# Side-chain changes in a minibinder against a bS18 acetyltransferase

The target is the [ribosomal protein bS18]-alanine N-acetyltransferase of Sphingomonadales, or possibly one domain of it. The binding site spans a short helix, its flanking loops and several strands.

Target sequence: MTKEIEIVEADARDIEEVMTVMNLAFDPRNGEAWTAAQCAGALSLPGSVLFLARSGRRALGFALARSVADEAELLLIAVRPDSQRSGAGKTLVGKIVSSYASKAIKKIHLEVRTDNPALAFYGRLGFVQSGLRRNYYRRSDGQFTDAATLSLEIV

The starting binder has 67 residues and three helices: SREELRAYINFLKAIAEDMLEEAKSEEERELIRRILRFLDKAGDLSAEEFRRQYSRYWEEYRRFFPQ

Folding the sequences together gives this model.
Amino acid sequence: MTKEIEIVEADARDIEEVMTVMNLAFDPRNGEAWTAAQCAGALSLPGSVLFLARSGRRALGFALARSVADEAELLLIAVRPDSQRSGAGKTLVGKIVSSYASKAIKKIHLEVRTDNPALAFYGRLGFVQSGLRRNYYRRSDGQFTDAATLSLEIV
Amino acid sequence: SREELRAYINFLKAIAEDMLEEAKSEEERELIRRILRFLDKAGDLSAEEFRRQYSRYWEEYRRFFPQ
Repeated sequence: MTKEIEIVEADARDIEEVMTVMNLAFDPRNGEAWTAAQCAGALSLPGSVLFLARSGRRALGFALARSVADEAELLLIAVRPDSQRSGAGKTLVGKIVSSYASKAIKKIHLEVRTDNPALAFYGRLGFVQSGLRRNYYRRSDGQFTDAATLSLEIV
Repeated sequence: SREELRAYINFLKAIAEDMLEEAKSEEERELIRRILRFLDKAGDLSAEEFRRQYSRYWEEYRRFFPQ
């Protein structure tokens, strides 16, 4: 049996734990990490949910989503680099999907840069591309990259 | 309730003030100031109208988040 990954629903009081994972998973020096204020702002949205993945008392990852009507958006998901093979990301997405299925949400989508290595992870979870915006993001090196919309039907 | 909306607005104002302190451009600061002005006047809105208008501001502001 692998170590148990526990998913807990969290809120703004947990933002410091979220930021620990955020700053390990993304490079704040390149402007890749959200700030604590940005996380609090996203959590302030109606329909927002935050989940933390833990093994014991160690935070492995988090996911932030929100719902509007019968659809939801995965706003951000991160897993510590040293835990990315643990299944924490899959477990977080599974919890979000099961939570929204109980609320009659029919679809979850996300926006992602097409050069983001997470595309393979989302594909393995059943997300499919449903849209594309060319040259949507400006990279730190001055070049542009596309934004893909990925979607997952919730049955 | 009206009391819950007022508490929520005060919480959002605190967040927006932190964002203003962190902002890196005048464009971002001007948008946050518009959000703060909206929040100062929002106490009389219905909950549904508040959510609709605040969500629009958040979608504009989100463009400044890391991608």

Binder helices 1 and 3 face the target's T35–P46 stretch, and the binder's tail lies near target W34 and Y137. Every structure and outcome here reflects how a predictive model sees the interface, and none comes from an experiment. Each mutant is made from, and compared with, the best design so far, called the incumbent. Changes always refer to binder residues.

## A14→G and F38→L

Neither A14 in helix 1 nor F38 in helix 2 touches the target consistently. The mutant ranks higher and becomes the incumbent. The new residues also stay clear, but binder R63 gains hydrogen bonds to the backbone of target Y136 and R138, W58 meets target Q38, and P66 leaves target G31–A33. Any benefit is probably indirect.

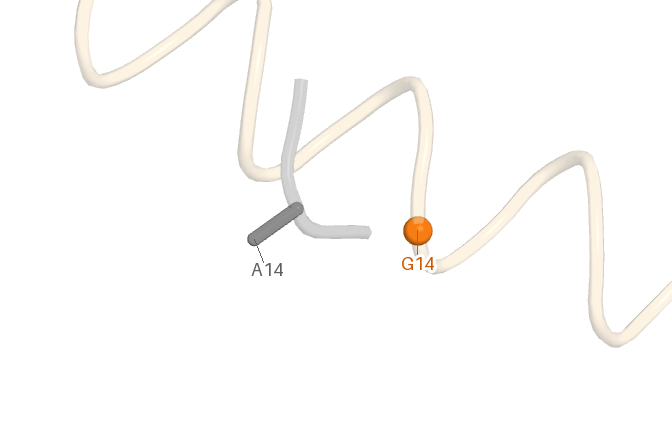
A14→G, with no target residue near enough to draw; close-ups show old side chains in gray, new ones in orange and target residues in blue. Throughout, dashed lines are the polar contacts of just the one model drawn; the description keeps to bonds found in a majority of the models.

## Y54→G and R62→H

In helix 3, Y54 rests against target S44 and hydrogen-bonds to it, while R62 forms a salt bridge with target E73. The mutant ranks far lower, with no reliable binding position. Glycine removes both ring and hydroxyl and tends to destabilize helices, which may explain this, although H62 could contribute.

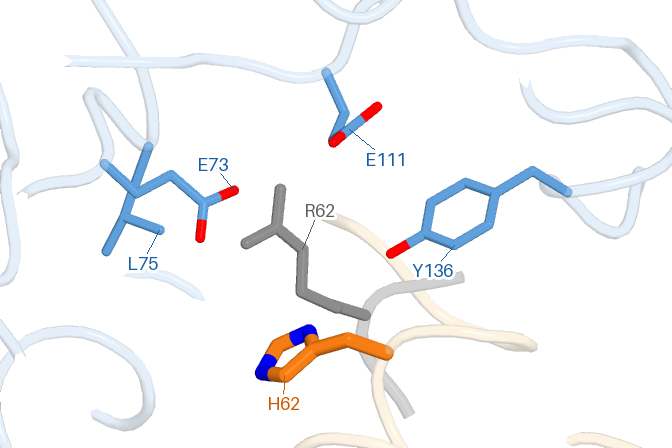
R62→H superimposed on the incumbent's pose, near target E73, L75, E111 and Y136.

## I15→L and Y61→H

I15 in helix 1 lies against target A40, and Y61 in helix 3 only grazes target Q38. Together the changes are expected to reduce affinity sharply, and the binder cannot be placed with confidence. Leucine's different branching may fit A40 poorly, or histidine may disturb the binder's own packing.

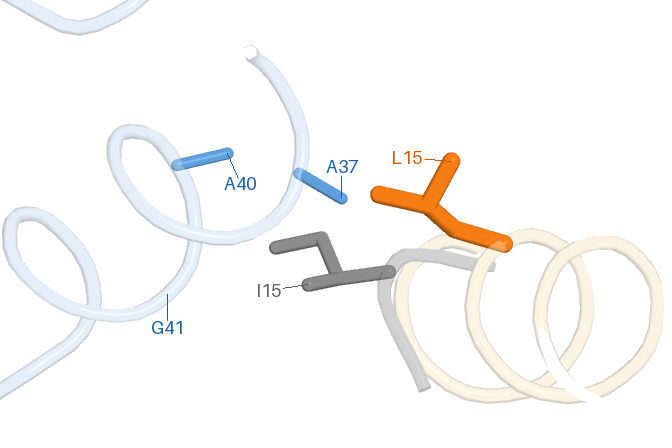
I15→L overlaid on the incumbent's pose, beside target A37, A40 and G41.

## E59→D and P66→T

E59 in helix 3 pairs with target R66 but sits near the like charge of target E73. P66, in the tail, touches target R113 and Y137. Expected affinity is essentially unchanged, and the incumbent stays. D59 keeps the salt bridge without crowding E73, while T66 retains only Y137 and binder S55, F65 and Q67 each lose a contact. Gains and losses may cancel.

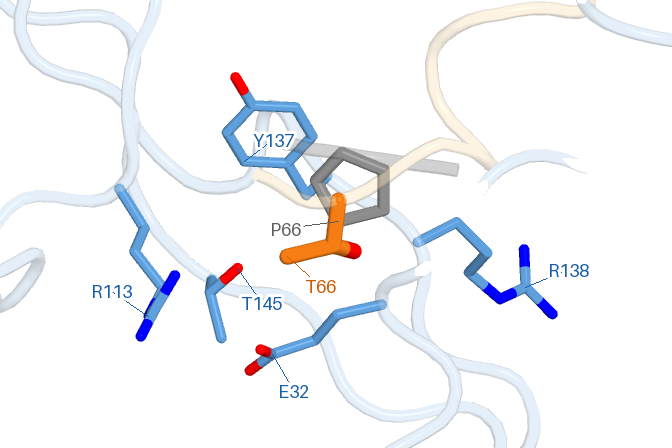
P66→T among target E32, R113, Y137 and R138.

## Y54→H and S55→F

These helix 3 neighbours hydrogen-bond to target S44 and R66, respectively. Replacing both gives a much lower rank and no dependable complex. Histidine may fall short of tyrosine's reach, and phenylalanine brings bulk where a small hydroxyl met arginine.

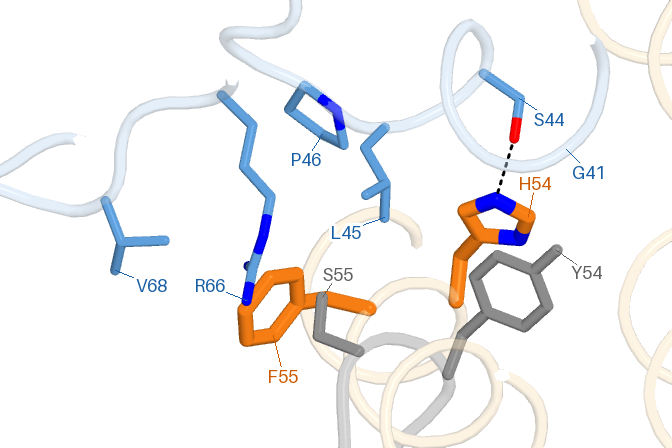
Y54→H and S55→F near target S44, L45, P46 and R66.

## P66→D and Q67→L

P66 touches target R113 and Y137. The terminal Q67 lies against target L76 and V112 and hydrogen-bonds to target Y122 and the backbone of L75 and E111, while its own backbone engages target R113 and N116. A large reduction in affinity is expected, and the binder's position becomes uncertain. Leucine cannot make side-chain hydrogen bonds, and aspartate may be unwelcome near the target's acidic residues.

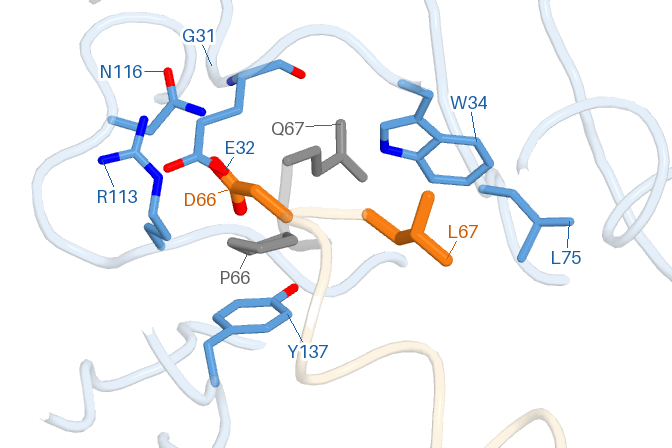
P66→D and Q67→L placed on the incumbent's pose, near target E32, W34, R113 and Y137.

## F64→Y and Q67→M

F64, at the end of helix 3, leans on target R138, and Q67 holds the polar network just described. This mutant ranks lower. Y64 preserves the R138 contact. M67 settles against target L76, L110 and Y122 and keeps its backbone bonds, but loses those of the glutamine amide. Hydrophobic contact apparently does not make up for them.

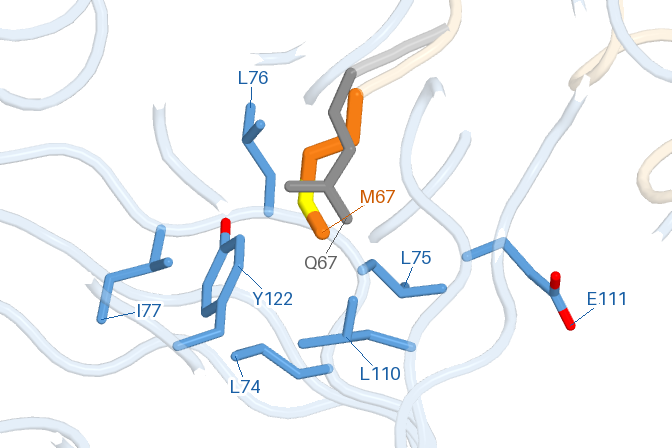
Q67→M among target L75, L76, L110, E111 and Y122.

## R51→H and P66→H

R51 in helix 3 contacts target P46, and P66 contacts target R113 and Y137. The pair is expected to reduce affinity greatly. H51 still reaches P46, but H66 keeps only Y137. Binder E27 loses its salt bridge to target R138, and R63 its bond to target Y136, suggesting that the trouble lies around the tail.

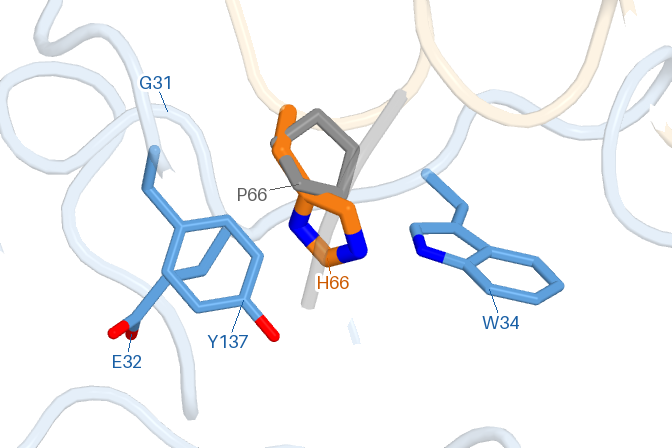
P66→H near target G31, E32, W34 and Y137, with the old binder superimposed on the new pose.

## E22→N and Q67→E

E22 in helix 1 touches and hydrogen-bonds to target T35, while Q67 bonds to target backbone and Y122. The rank falls steeply, and no convincing complex emerges. Asparagine may be too short for T35. Glutamate keeps glutamine's shape but cannot donate hydrogen bonds to backbone carbonyls.

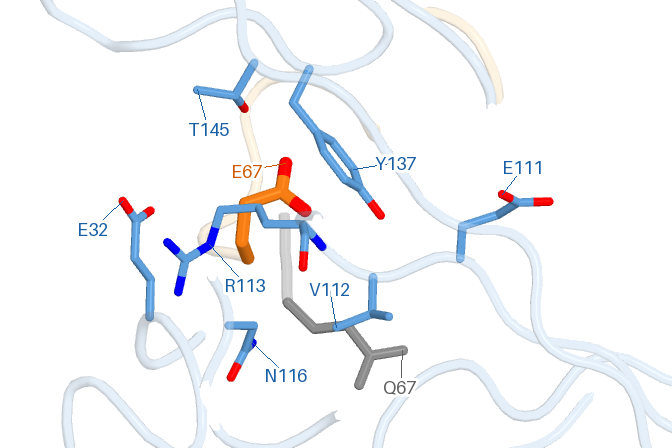
Q67→E overlaid on the incumbent's pose, near target E111, V112, R113 and N116.

## I15→M and E22→S

Both positions are in helix 1, where I15 meets target A40 and E22 bonds to target T35. The mutant ranks far below the incumbent and lacks a trustworthy placement. As in earlier mutants, a compact β-branched residue or a long hydrogen-bond acceptor may be missed, but their effects cannot be separated.

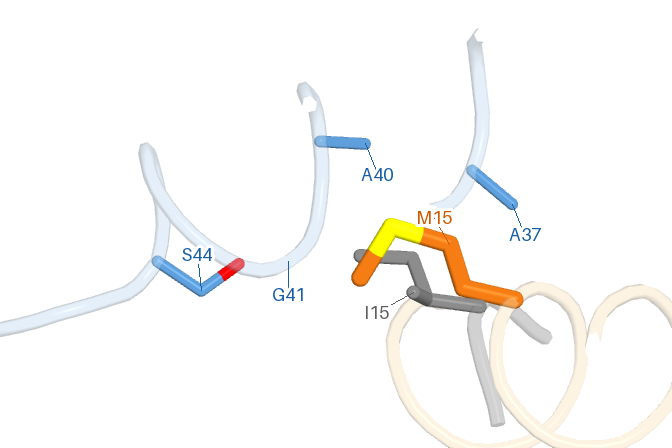
I15→M beside target A37, A40, G41 and S44.

## S55→T and E59→S

Both helix 3 residues engage target R66, S55 by a hydrogen bond and E59 by a salt bridge close to target E73. The changes are expected to enhance affinity and are carried forward. T55 brushes target L45, P46 and R66, and S59 makes no lasting contact. Binder R62 now reaches target L75, and P66 forms a backbone hydrogen bond to target W34. Relief of repulsion from E73 may help, though the D59 mutant shows that this does not guarantee a gain.

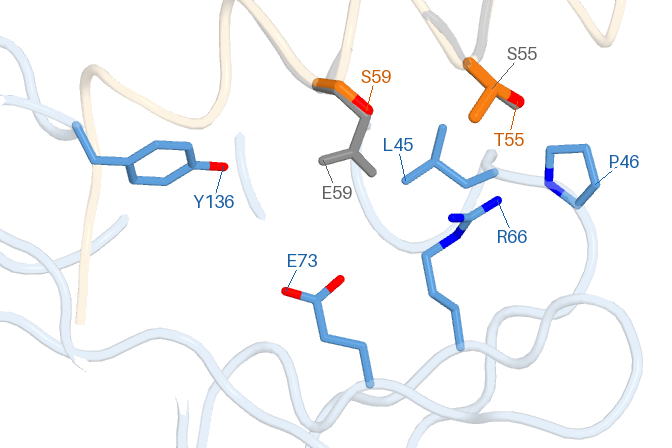
S55→T and E59→S near target L45, P46, R66 and E73.

## R62→W and R63→E

In helix 3, R62 pairs with target E73 and touches L75, while R63 lies against target Y136 and bonds to the backbone there and at R138. The mutant ranks lower. W62 spreads over target W34, Q38, A42 and L75, but E63 keeps only a backbone bond to Y136, and binder E27 and F64 both leave target R138. Those losses may outweigh the new hydrophobic contact.

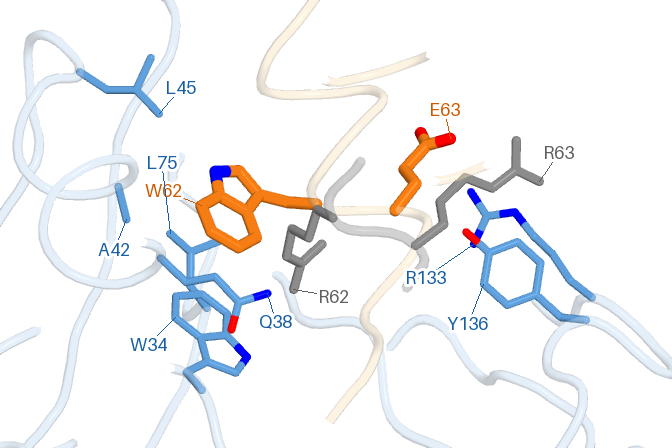
R62→W and R63→E with target W34, Q38, A42, L75 and Y136.

## L12→E and F65→Y

L12 in helix 1 skims target S44. F65, in the tail, rests on target W34 and Q38 and bonds to W34 through its backbone. Affinity is expected to drop substantially, and no binding position is well supported. Either a charge at a hydrophobic helix position or an extra hydroxyl near W34 could be responsible.

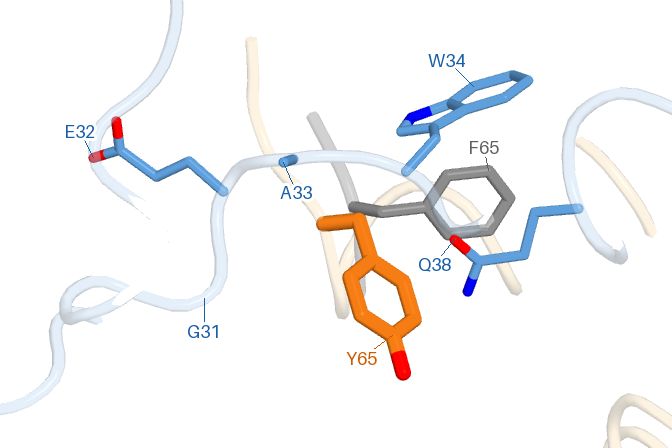
F65→Y beside target G31, E32, A33, W34 and Q38.

## E22→M and P66→I

E22 hydrogen-bonds to target T35, and P66 touches target R113 and Y137 while its backbone bonds to target W34. This combination ranks much lower. M22 merely grazes T35, I66 lies against target Y137 and R139, and neither it nor F65 bonds to W34. Losing polar anchors on adjacent target residues is a plausible cause.

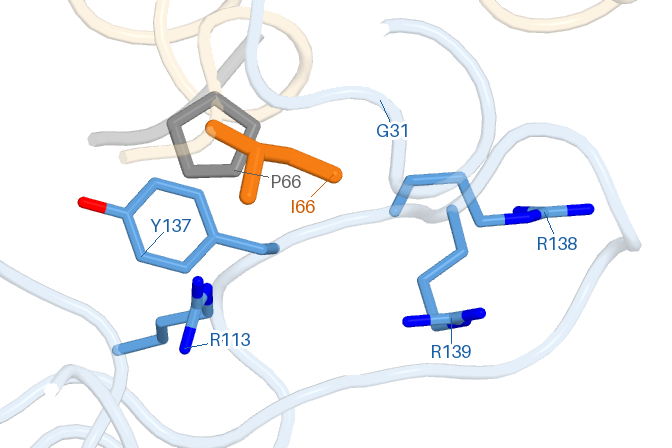
P66→I near target R113, Y137, R138 and R139.

## R62→Q and P66→R

R62 contacts target E73 and L75, and P66 sits among target W34, R113 and Y137. A marked reduction in affinity is expected. The binder moves, with Q62 making only glancing contacts and the new arginine taking over the salt bridge to E73. Binder R63 loses its bonds to target Y136 and R138, and Y54 its packing against target S44. The relocated charge may draw the tail out of place.

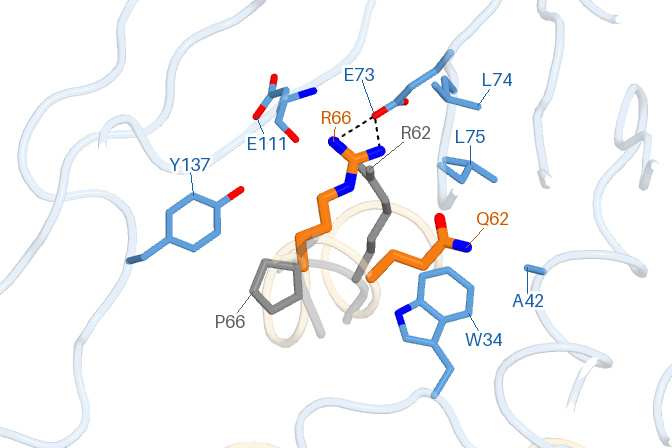
R62→Q and P66→R near target W34, E73, L75 and Y137.

## R63→I and Q67→K

R63 engages target Y136 and R138, and Q67 hydrogen-bonds to target E111, R113 and Y122. The mutant ranks far lower. In a displaced complex, I63 has no consistent partner, K67 only brushes target R113 and N116, and binder E27 and F64 release target R138. Neither replacement appears able to hold this end of the binder down.

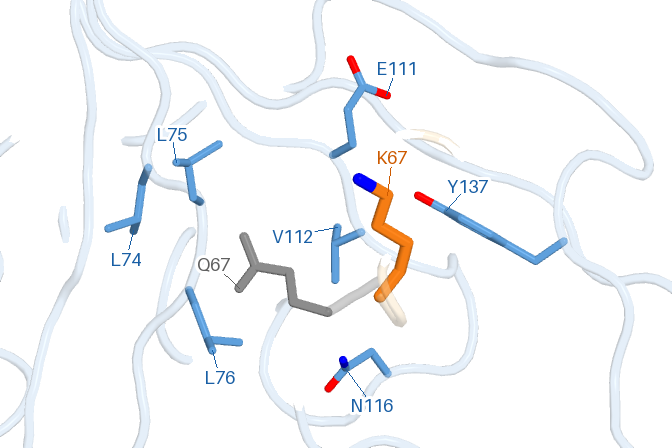
Q67→K near target L75, E111, V112 and N116.

## W58→F and R62→M

One turn apart in helix 3, W58 covers target G41 and L45, and R62 contacts target E73 and L75. These changes are expected to enhance affinity greatly, and the mutant becomes the incumbent. F58 adds target A42 to its contacts, M62 lies against target W34, and T55 settles onto target L45. The E73 salt bridge and R63's bond to target Y136 both go, so neither is indispensable. A smaller ring and a flexible nonpolar chain may together fit this hydrophobic patch more closely.

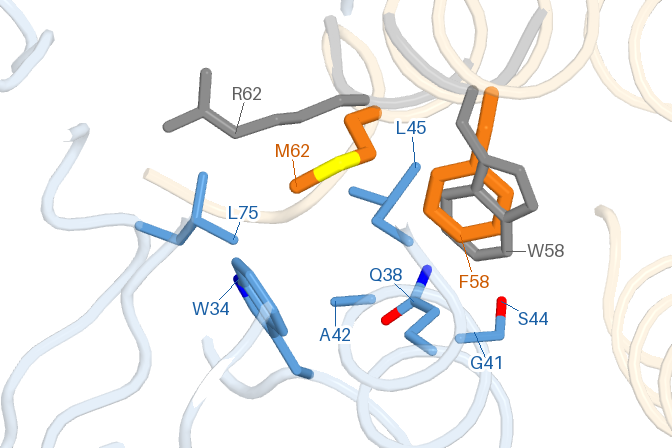
W58→F and R62→M with target W34, G41, A42, L45 and L75.

## What the target wants from a binder

The best design carries A14→G, F38→L, S55→T, W58→F, E59→S and R62→M, and ranks far above the start with a confidently predicted interface.

Final sequence: SREELRAYINFLKGIAEDMLEEAKSEEERELIRRILRLLDKAGDLSAEEFRRQYTRYFSEYMRFFPQ

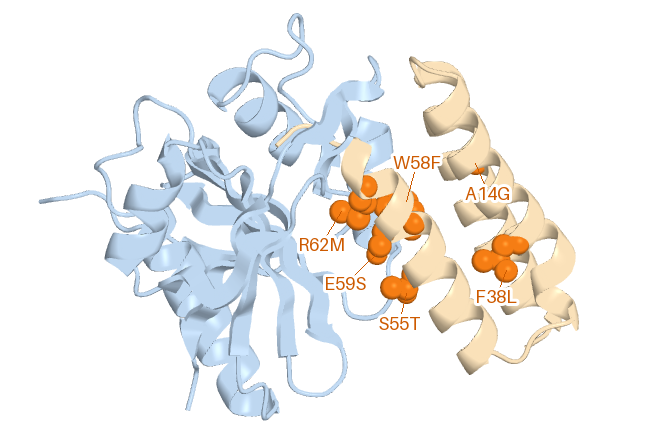
The final complex, with the target pale blue, the binder pale orange and side chains that differ from the start as orange spheres.

Because changes came in pairs, preferences at single positions remain inferences. The predictions favor moderately sized hydrophobic residues, binder F58 and M62, over target W34, G41, A42 and L45, with small, uncharged T55 and S59 alongside. Salt bridges to target R66 and E73 appear dispensable. Along the target's helix, they favor keeping binder I15 against A40, E22 bonded to T35 and Y54 bonded to S44.

At the far end, the predictions favor binder F65 and P66 against target W34, and binder E27, R63 and F64 around target R138. They also favor glutamine at binder position 67, although in the final model it only touches target Y137 and bonds to R113 through its backbone, so its exact role is uncertain.

They argue against replacing binder I15, E22, Y54 or Q67, against bulk at binder position 55, and against large or charged residues at position 66, where threonine is the only replacement seen without a predicted penalty.